# A helical minibinder against a Bacillota RNAase

A lone tryptophan, the only one in the target chain, lends its broad indole ring to the binding site of an RNAase from Bacillota. Around it, the target's helices present a mixture of hydrophobic and charged side chains to a 93-residue minibinder. Every structure and binding outcome here comes from computation, not experiment.

Target sequence: MSAKAQAKIISAMDEVDFLTEYELTYFKRGRNAHSKTTAKNTDVVTYRISTGFEAVVGILHLTQQKERLQEFWDFCLKTIEADLV

Starting binder sequence: SMDERIERELEKALRAIEEAMQDDEVRGARFFTMMTIYLILKALFRKSGSDSKRIKRLLDRARDALNRLGAKEARKIIENGAGADDADEAAAQ

The two are predicted to dock like this:
């Protein structure tokens, strides 16, 4: 999976307002938490999007929202399945 | 046999990321790479008719790893959640 595929996922989510306000709060906090650290070692956009998703997955897991997590992963797969090997 | 080769390579990659989960120097790559592995495994599992025990085992391992990484990140946000890096919350105040 490429940085392009991650960008495709977040763009698709934004188009249909996939993430709730609660989930967006965690996405934004995760995206912003490591911006200084990522500039040296990875593409800034790729790393920030990844840690944004990491935070969303984390909060859904901690609050035991198993069905919502399944929806999240299904949406990701649907968006990029043609781009997978 | 091609499917078996792909499964073996995915298992090797999964194991390598699991070993690196405590190494913050690879932090930016580990969730991204694990997410990639998970989505490939999810696609392969659906292709198998949701029938492969090997793919299912690997899929569950990858999901567990993603949940553990995510929980660690979310806990940092909660524990430091007084808006240390939350520009949107700071702007509202």
């Amino acid at each position: 999976m490429s940085a392009k595929a991650q960008a495709k996922i977040i763009s698709a989510m934004d188009e249909v307002d996939f993430l709730t306000e609660y989930e967006l709060t965690y996405f934004k906090r995760g995206r912003n938490a490591h911006s200084k650290t990522t500039a040296k070692n990875t593409d800034v956009v790729t790393y920030r999007i990844s840690t944004g998703f990491e935070a969303v997955v984390g909060i859904l897991h901690l609050t035991q929202q198993k069905e919502r997590l399944q929806e999240f992963w299904d949406f990701c797969l649907k968006t990029i399945e043609a781009d997978l090997v | 046999s091609m499917d078996e080769r792909i499964e073996r390579e995915l298992e090797k990659a999964l194991r390598a990321i699991e070993e690196a989960m405590q190494d913050d120097e690879v932090r930016g790559a580990r969730f991204f790479t694990m997410m990639t592995i998970y989505l490939i495994l999810k696609a392969l599992f659906r292709k198998s008719g949701s029938d492969s025990k090997r793919i299912k085992r690997l899929l569950d391992r990858a999901r567990d790893a993603l949940n553990r990484l995510g929980a660690k990140e979310a806990r940092k946000i909660i524990e430091n959640g007084a808006g240390a890096d939350d520009a949107d919350e700071a702007a509202a105040q």

The binder meets the site with its second and third helices. In helix 2, F31 lies against target F53, E54 and V57, while M35, Y38 and K42 gather around the tryptophan, W73. Helix 3 runs past target Y26, G58, H61 and L62. Each variant mutates the running best, initially the starting design, and is compared with it.

## 1. N67D

N67D is computed to be neutral. In helix 3 of the binder, aspartate rests against target H61 just as asparagine does, and binder R63 picks up a contact with target W73. The two side chains are nearly the same shape, which suggests that this contact is indifferent to the added charge. The starting design remains the running best.

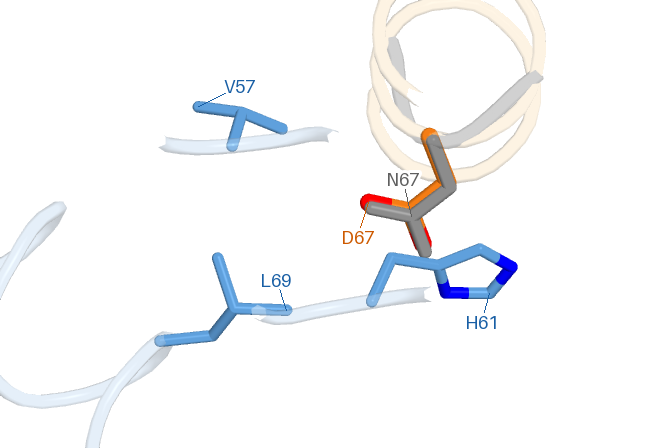
N67D beside target V57, H61 and L69, with the old side chain in gray, the new one in orange and target residues in blue. Throughout, dashed lines are the polar contacts of just the one model drawn; the discussion ignores those that don't recur across predictions.

## 2. R75L + I77Q

The variant R75L + I77Q is predicted to bind far worse and is discarded. In the running best, these helix 3 residues both touch the target: R75 meets L62, and I77 meets Y26 and R29. The variant cannot be placed on the target with confidence, so its contacts are unknown. Putting a polar amide where isoleucine covers an aromatic ring is a plausible cost, but the shortening of R75 could also be responsible.

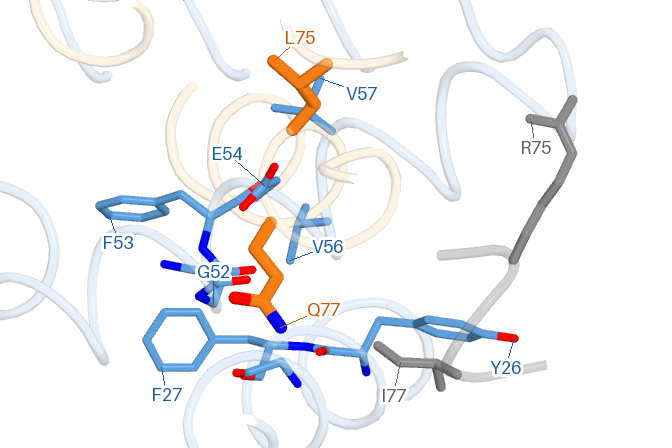
R75L + I77Q, laid onto the earlier design's pose, with target residues including Y26, F27 and G30.

## 3. E89S

Predicted binding is essentially unchanged by E89S. The position lies in a loop near the binder's C-terminus, where neither glutamate nor serine keeps a lasting contact with the target. E89 stays.

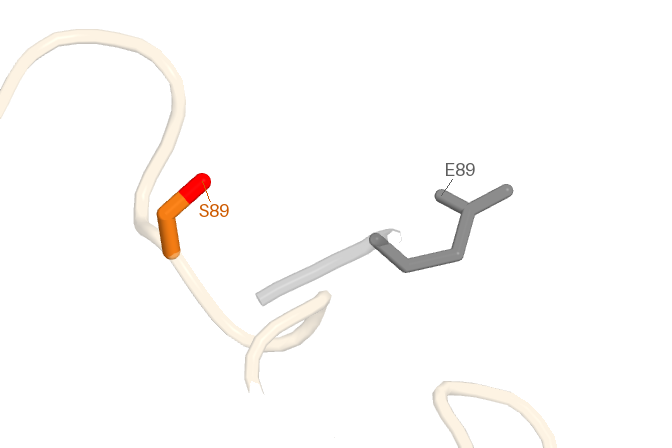
E89S, with the old binder laid onto the new pose and no target residue near enough to draw.

## 4. D85E

D85E also makes no appreciable computed difference. It lengthens an acidic side chain in helix 3 by one methylene, but neither form engages the target consistently at this stage. The mutation is not kept.

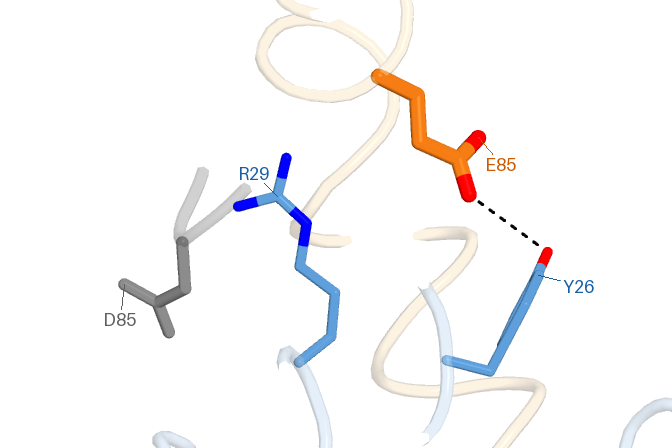
D85E near target Y26 and R29, with the old binder laid onto the new pose.

## 5. R46N

With R46N, the binder is predicted to bind about as well as before. The helix 2 arginine only grazes target L77, and so does the shorter, uncharged asparagine. In this pose there seems to be little to lose, and R46 is retained.

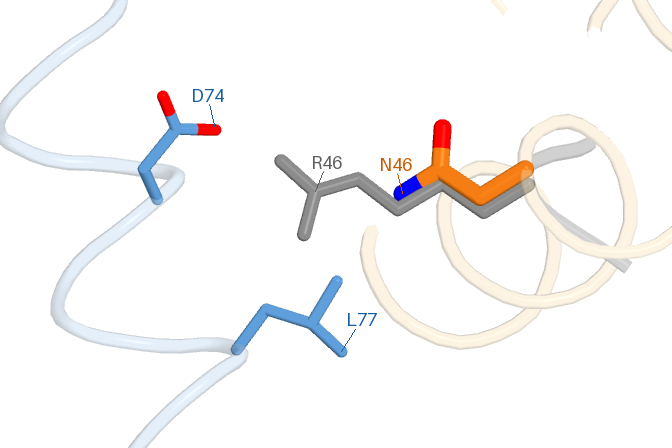
R46N beside target D74 and L77.

## 6. L39N + L66V

L39N + L66V is computed to be strongly unfavorable. Binder L39, in helix 2, packs against target C76 and L77, whereas asparagine keeps only L77. In helix 3, valine still reaches target W73 as L66 does. The pose shifts, with binder F32 and M35 leaving target M1, and M35 also leaving target F53.

A polar amide is a poor match for a nonpolar patch, so L39N is a reasonable suspect, though the smaller valine may share the cost. Both leucines stay.

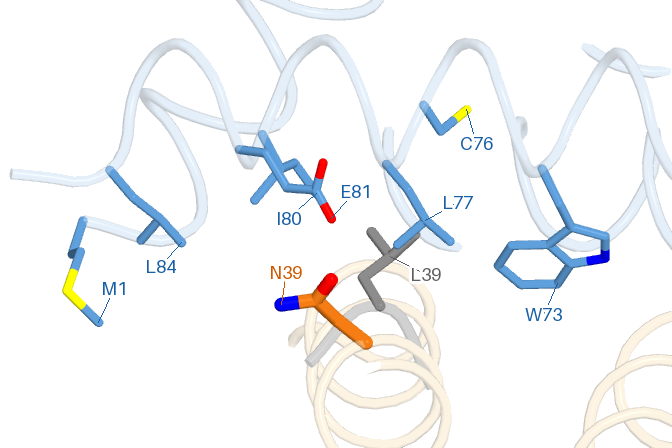
L39N among target W73, C76, L77 and I80.

## 7. I40E

The I40E variant is predicted to bind better. The helix 2 isoleucine merely brushes target L84, while glutamate packs against target I80 in a shifted pose. Binder R27 now forms a salt bridge with target E54, and the backbone of binder F31 hydrogen-bonds to target S50. Binder F32 gives up target M1 and S2, and M35 also gives up M1.

Glutamate has no salt bridge of its own here, although its methylenes can lie against a hydrophobic neighbor. The gain probably comes from the reseating of helix 2 as a whole. I40E becomes the running best.

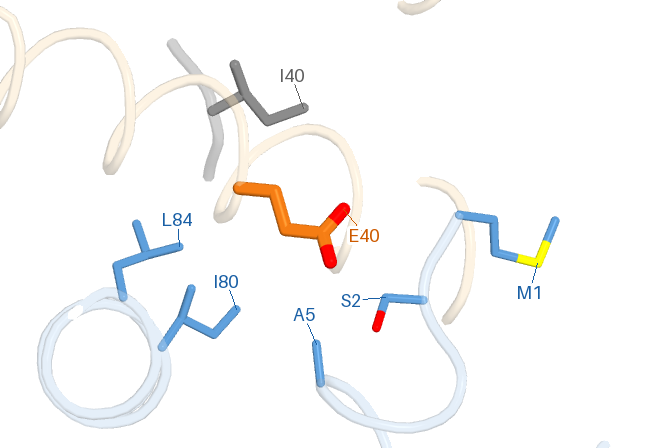
I40E with target M1, S2, A5, I80 and L84.

## 8. E25A

E25A is computed to be neither favorable nor unfavorable. Binder E25, in helix 2, touches target T37; alanine instead just skims target Y47, and binder I78 loses its contact with target I59. These contacts appear to be peripheral, and the running best keeps E25.

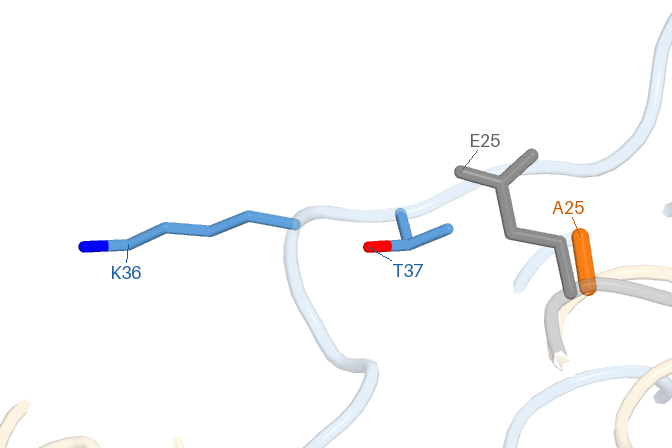
E25A near target K36 and T37.

## 9. E73S

Little changes in the prediction with E73S. Binder E73, in helix 3, packs against target E54 and A55, bringing two negative charges close together. Serine removes that pairing and still touches E54, but no longer reaches A55. Reduced repulsion may offset reduced packing, or both may be minor. The mutation is not adopted.

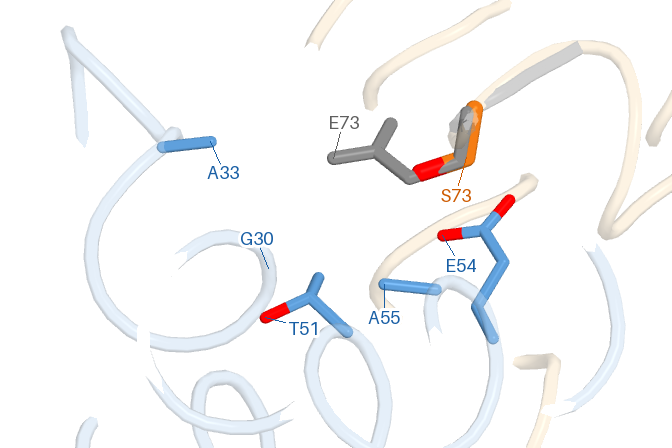
E73S with target T51, E54 and A55.

## 10. F32R + L39A

Together, F32R + L39A are predicted to bind far worse. In the running best, binder F32 nestles among target Q6, I9, I10, I49, S50 and F53, with a backbone hydrogen bond to S50. Arginine touches Q6, T46 and S50, abandoning the isoleucines, the phenylalanine and that bond. Further along helix 2, L39 now spans target W73, C76, L77 and I80, of which alanine retains only I80.

Binder F31 and T33 also lose their hydrogen bonds to target S50 and Q6, respectively. New helix 3 contacts evidently do not compensate. Both mutations strip hydrophobic packing, so their shares cannot be separated, and neither is kept.

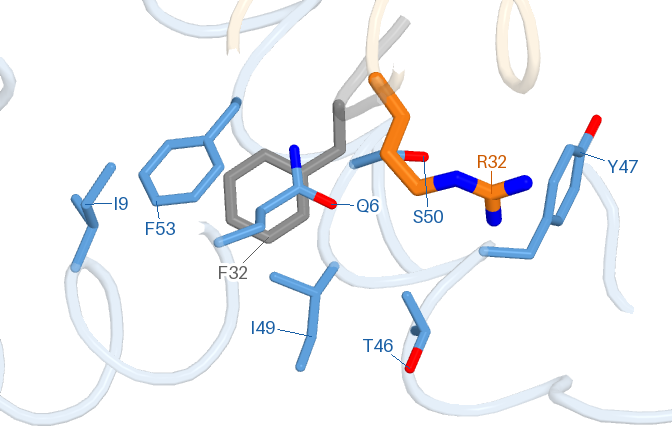
F32R among target Q6, I9, T46, I49, S50 and F53.

## 11. R63Q + A71K

R63Q + A71K is computed to be favorable. Both positions are in helix 3. Glutamine preserves the contact that R63 makes with target W73, while lysine extends the reach of position 71 from target L62 to H61 as well. In helix 2, binder K47 gains packing against target L84 and a hydrogen bond to the backbone of target V85, although binder I78 leaves target I59.

The long aliphatic stem of lysine may cover surface that alanine cannot, but neither mutation is tested alone. The pair joins I40E in the running best.

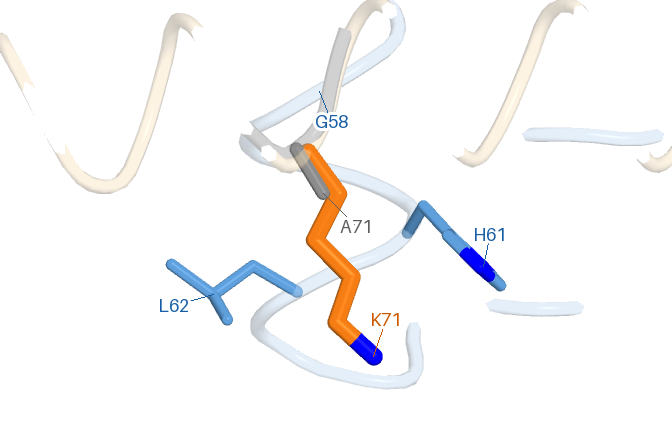
A71K beside target G58, H61 and L62.

## 12. F32S + T33L

Predicted binding is worse for F32S + T33L. Serine at binder position 32 hydrogen-bonds to target Q6 and touches S50, but vacates the hydrophobic pocket of target I9, I10, I49 and F53. Leucine cannot reproduce the hydrogen bond from binder T33 to target Q6 and finds no stable partner. The backbone bonds from binder positions 28, 31 and 32 to target S50 also disappear.

New polar contacts seem a poor exchange for a buried ring, though the loss of the threonine may contribute. The variant is set aside.

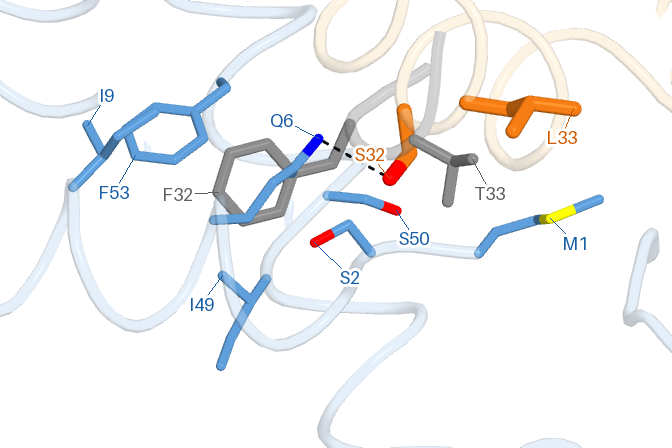
F32S + T33L with target Q6, I9, I49, S50 and F53.

## 13. G28R + F32W

G28R + F32W is predicted to bind about as well as the running best. In helix 2, tryptophan reproduces the pocket contacts of F32 and its backbone bond to target S50. Arginine keeps the backbone bond from position 28 to S50, packs against target H34, Y47 and T51, and hydrogen-bonds to H34.

Elsewhere, the hydrogen bond from binder T33 to target Q6 is lost, as is a salt bridge from binder D85 to target R29. The pocket appears to accept a larger aromatic ring, and gains and losses may cancel. Neither mutation is carried forward.

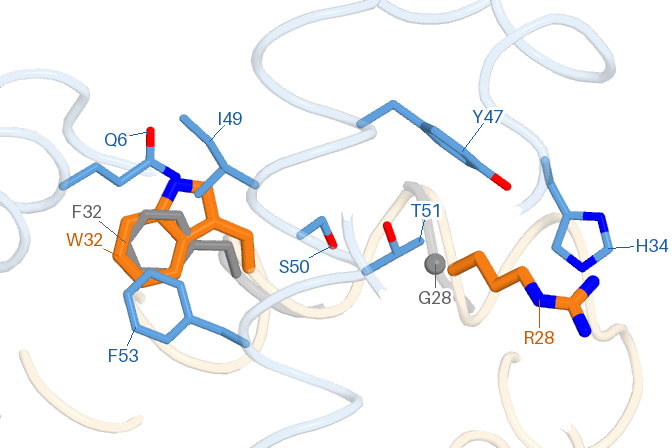
G28R + F32W with target Q6, H34, Y47, I49, S50, T51 and F53.

## 14. F31L + R46E

The combination F31L + R46E is computed to be strongly unfavorable. Binder F31 covers target F53, E54 and V57, but leucine touches only E54 and loses the backbone bond to target S50. Binder R46, which in the current pose packs on target L77 and forms a salt bridge with E81, becomes a glutamate near that same acid. The salt bridge from binder R27 to target E54 also breaks.

Either lost aromatic packing or charge repulsion could explain the result. The neutral outcome of R46N came before the pose shifted and involved no negative charge, so it cannot decide the matter. F31 and R46 stay.

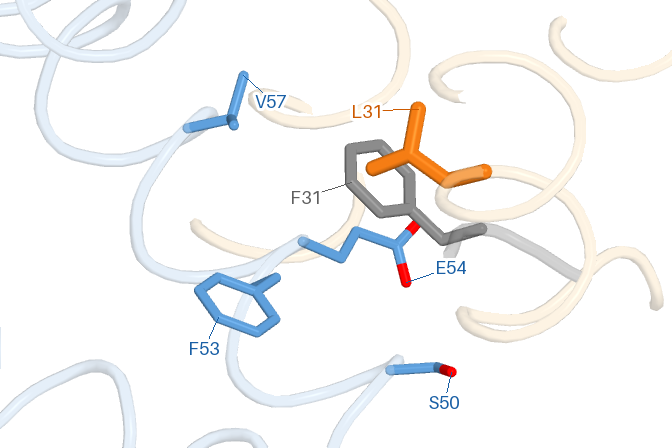
F31L against target S50, F53, E54 and V57.

## 15. G70A

The G70A variant is predicted to bind worse. Glycine in helix 3 makes only glancing contact with target E54 and G58, whereas alanine presses against E54 and V57. Binder E73 loses target A55, and binder K47 trades its packing on target L84 for a hydrogen bond to that residue's backbone.

Alanine normally suits a helix better than glycine, but here its methyl group may prevent binder and target from approaching as closely. G70 is retained.

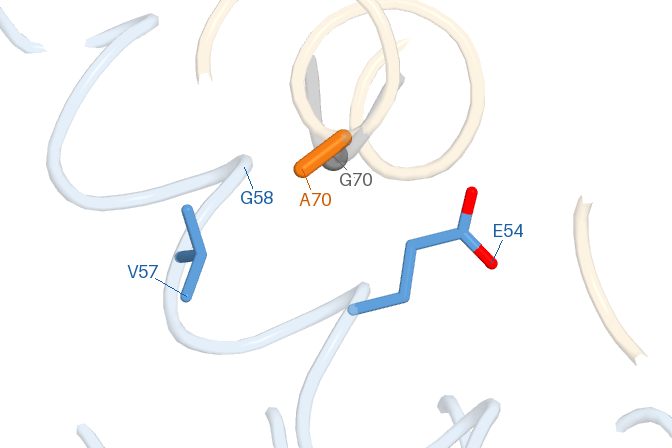
G70A facing target E54, V57 and G58.

## 16. E40I + E73K

E40I + E73K is computed to be unfavorable. Restoring isoleucine at binder position 40 exchanges the glutamate's contacts with target M1, A5 and I80 for L84. Lysine at position 73 removes the like-charge pairing with target E54 and packs on E54 and A55, but forms no salt bridge.

Binder R27 loses its salt bridge to target E54, and F31 its backbone bond to target S50. Both interactions arrive with I40E, which points to the reversion as the likely cause, although E73K is not tested alone. The running best is unchanged.

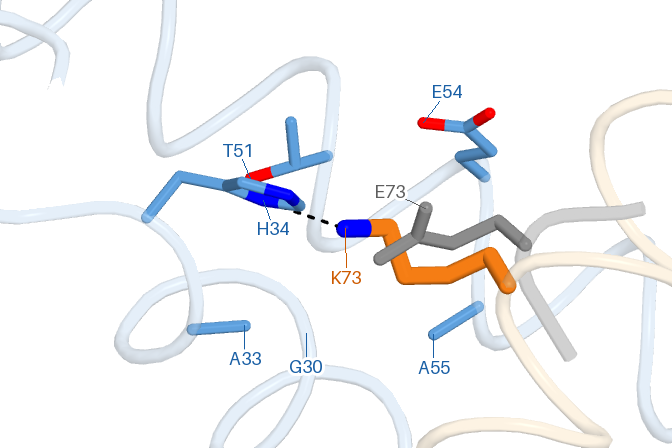
E73K with target H34, T51, E54 and A55.

## 17. E25Y + M35W

With E25Y + M35W, the binder is predicted to bind far worse. Tyrosine, like E25 in the running best, hardly touches target Y47. Tryptophan keeps the contacts of binder M35 with target F72, W73 and C76 and adds F53. Along helix 2, however, F31 loses its backbone bond to target S50, T36 leaves target Q6, and E40 leaves target I80.

The rigid indole may wedge the helix away from a spot that flexible methionine fits, though an effect of E25Y cannot be excluded. The variant is not kept.

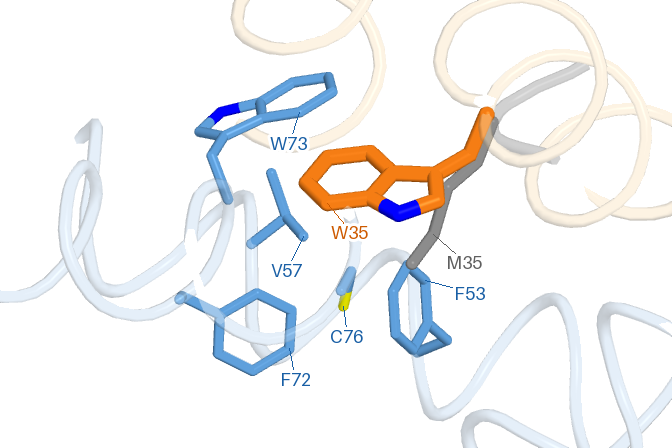
M35W among target F53, V57, F72, W73 and C76.

## The resulting design

The best design overall carries I40E + R63Q + A71K. It is predicted to bind better than the starting design, and its interface is modelled with confidence.

Final binder sequence: SMDERIERELEKALRAIEEAMQDDEVRGARFFTMMTIYLELKALFRKSGSDSKRIKRLLDRAQDALNRLGKKEARKIIENGAGADDADEAAAQ

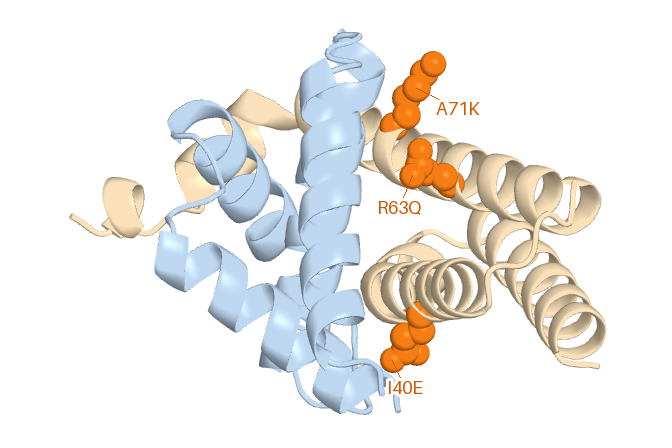
The whole final complex, with the target in pale blue, the binder in pale orange and the side chains that differ from the start as orange spheres.

## What this target wants from a binder

The predictions favor a hydrophobic face on helix 2, although the evidence for it comes from paired mutations. Binder position 31 suits phenylalanine against target F53 and V57, and position 32 suits an aromatic ring among target I9, I10, I49 and F53. Flexible methionine at 35 and leucine at 39 fit the surface around target W73 and C76.

The preferred models also have glutamate at binder position 40, backbone hydrogen bonds to target S50, and arginines at 27 and 46 paired with target E54 and E81. In helix 3, they favor glycine at 70 and the combination of Q63 and K71, with L66, R75 and I77 retained against target W73, L62 and Y26, respectively.

The predictions argue against small or polar residues at binder positions 32 and 39, an acid facing target E81, and added bulk at 70 and probably 35. Removing the like charge at binder position 73 brings no computed gain, and extra contacts count for little when they come with the loss of those that appear to seat helix 2.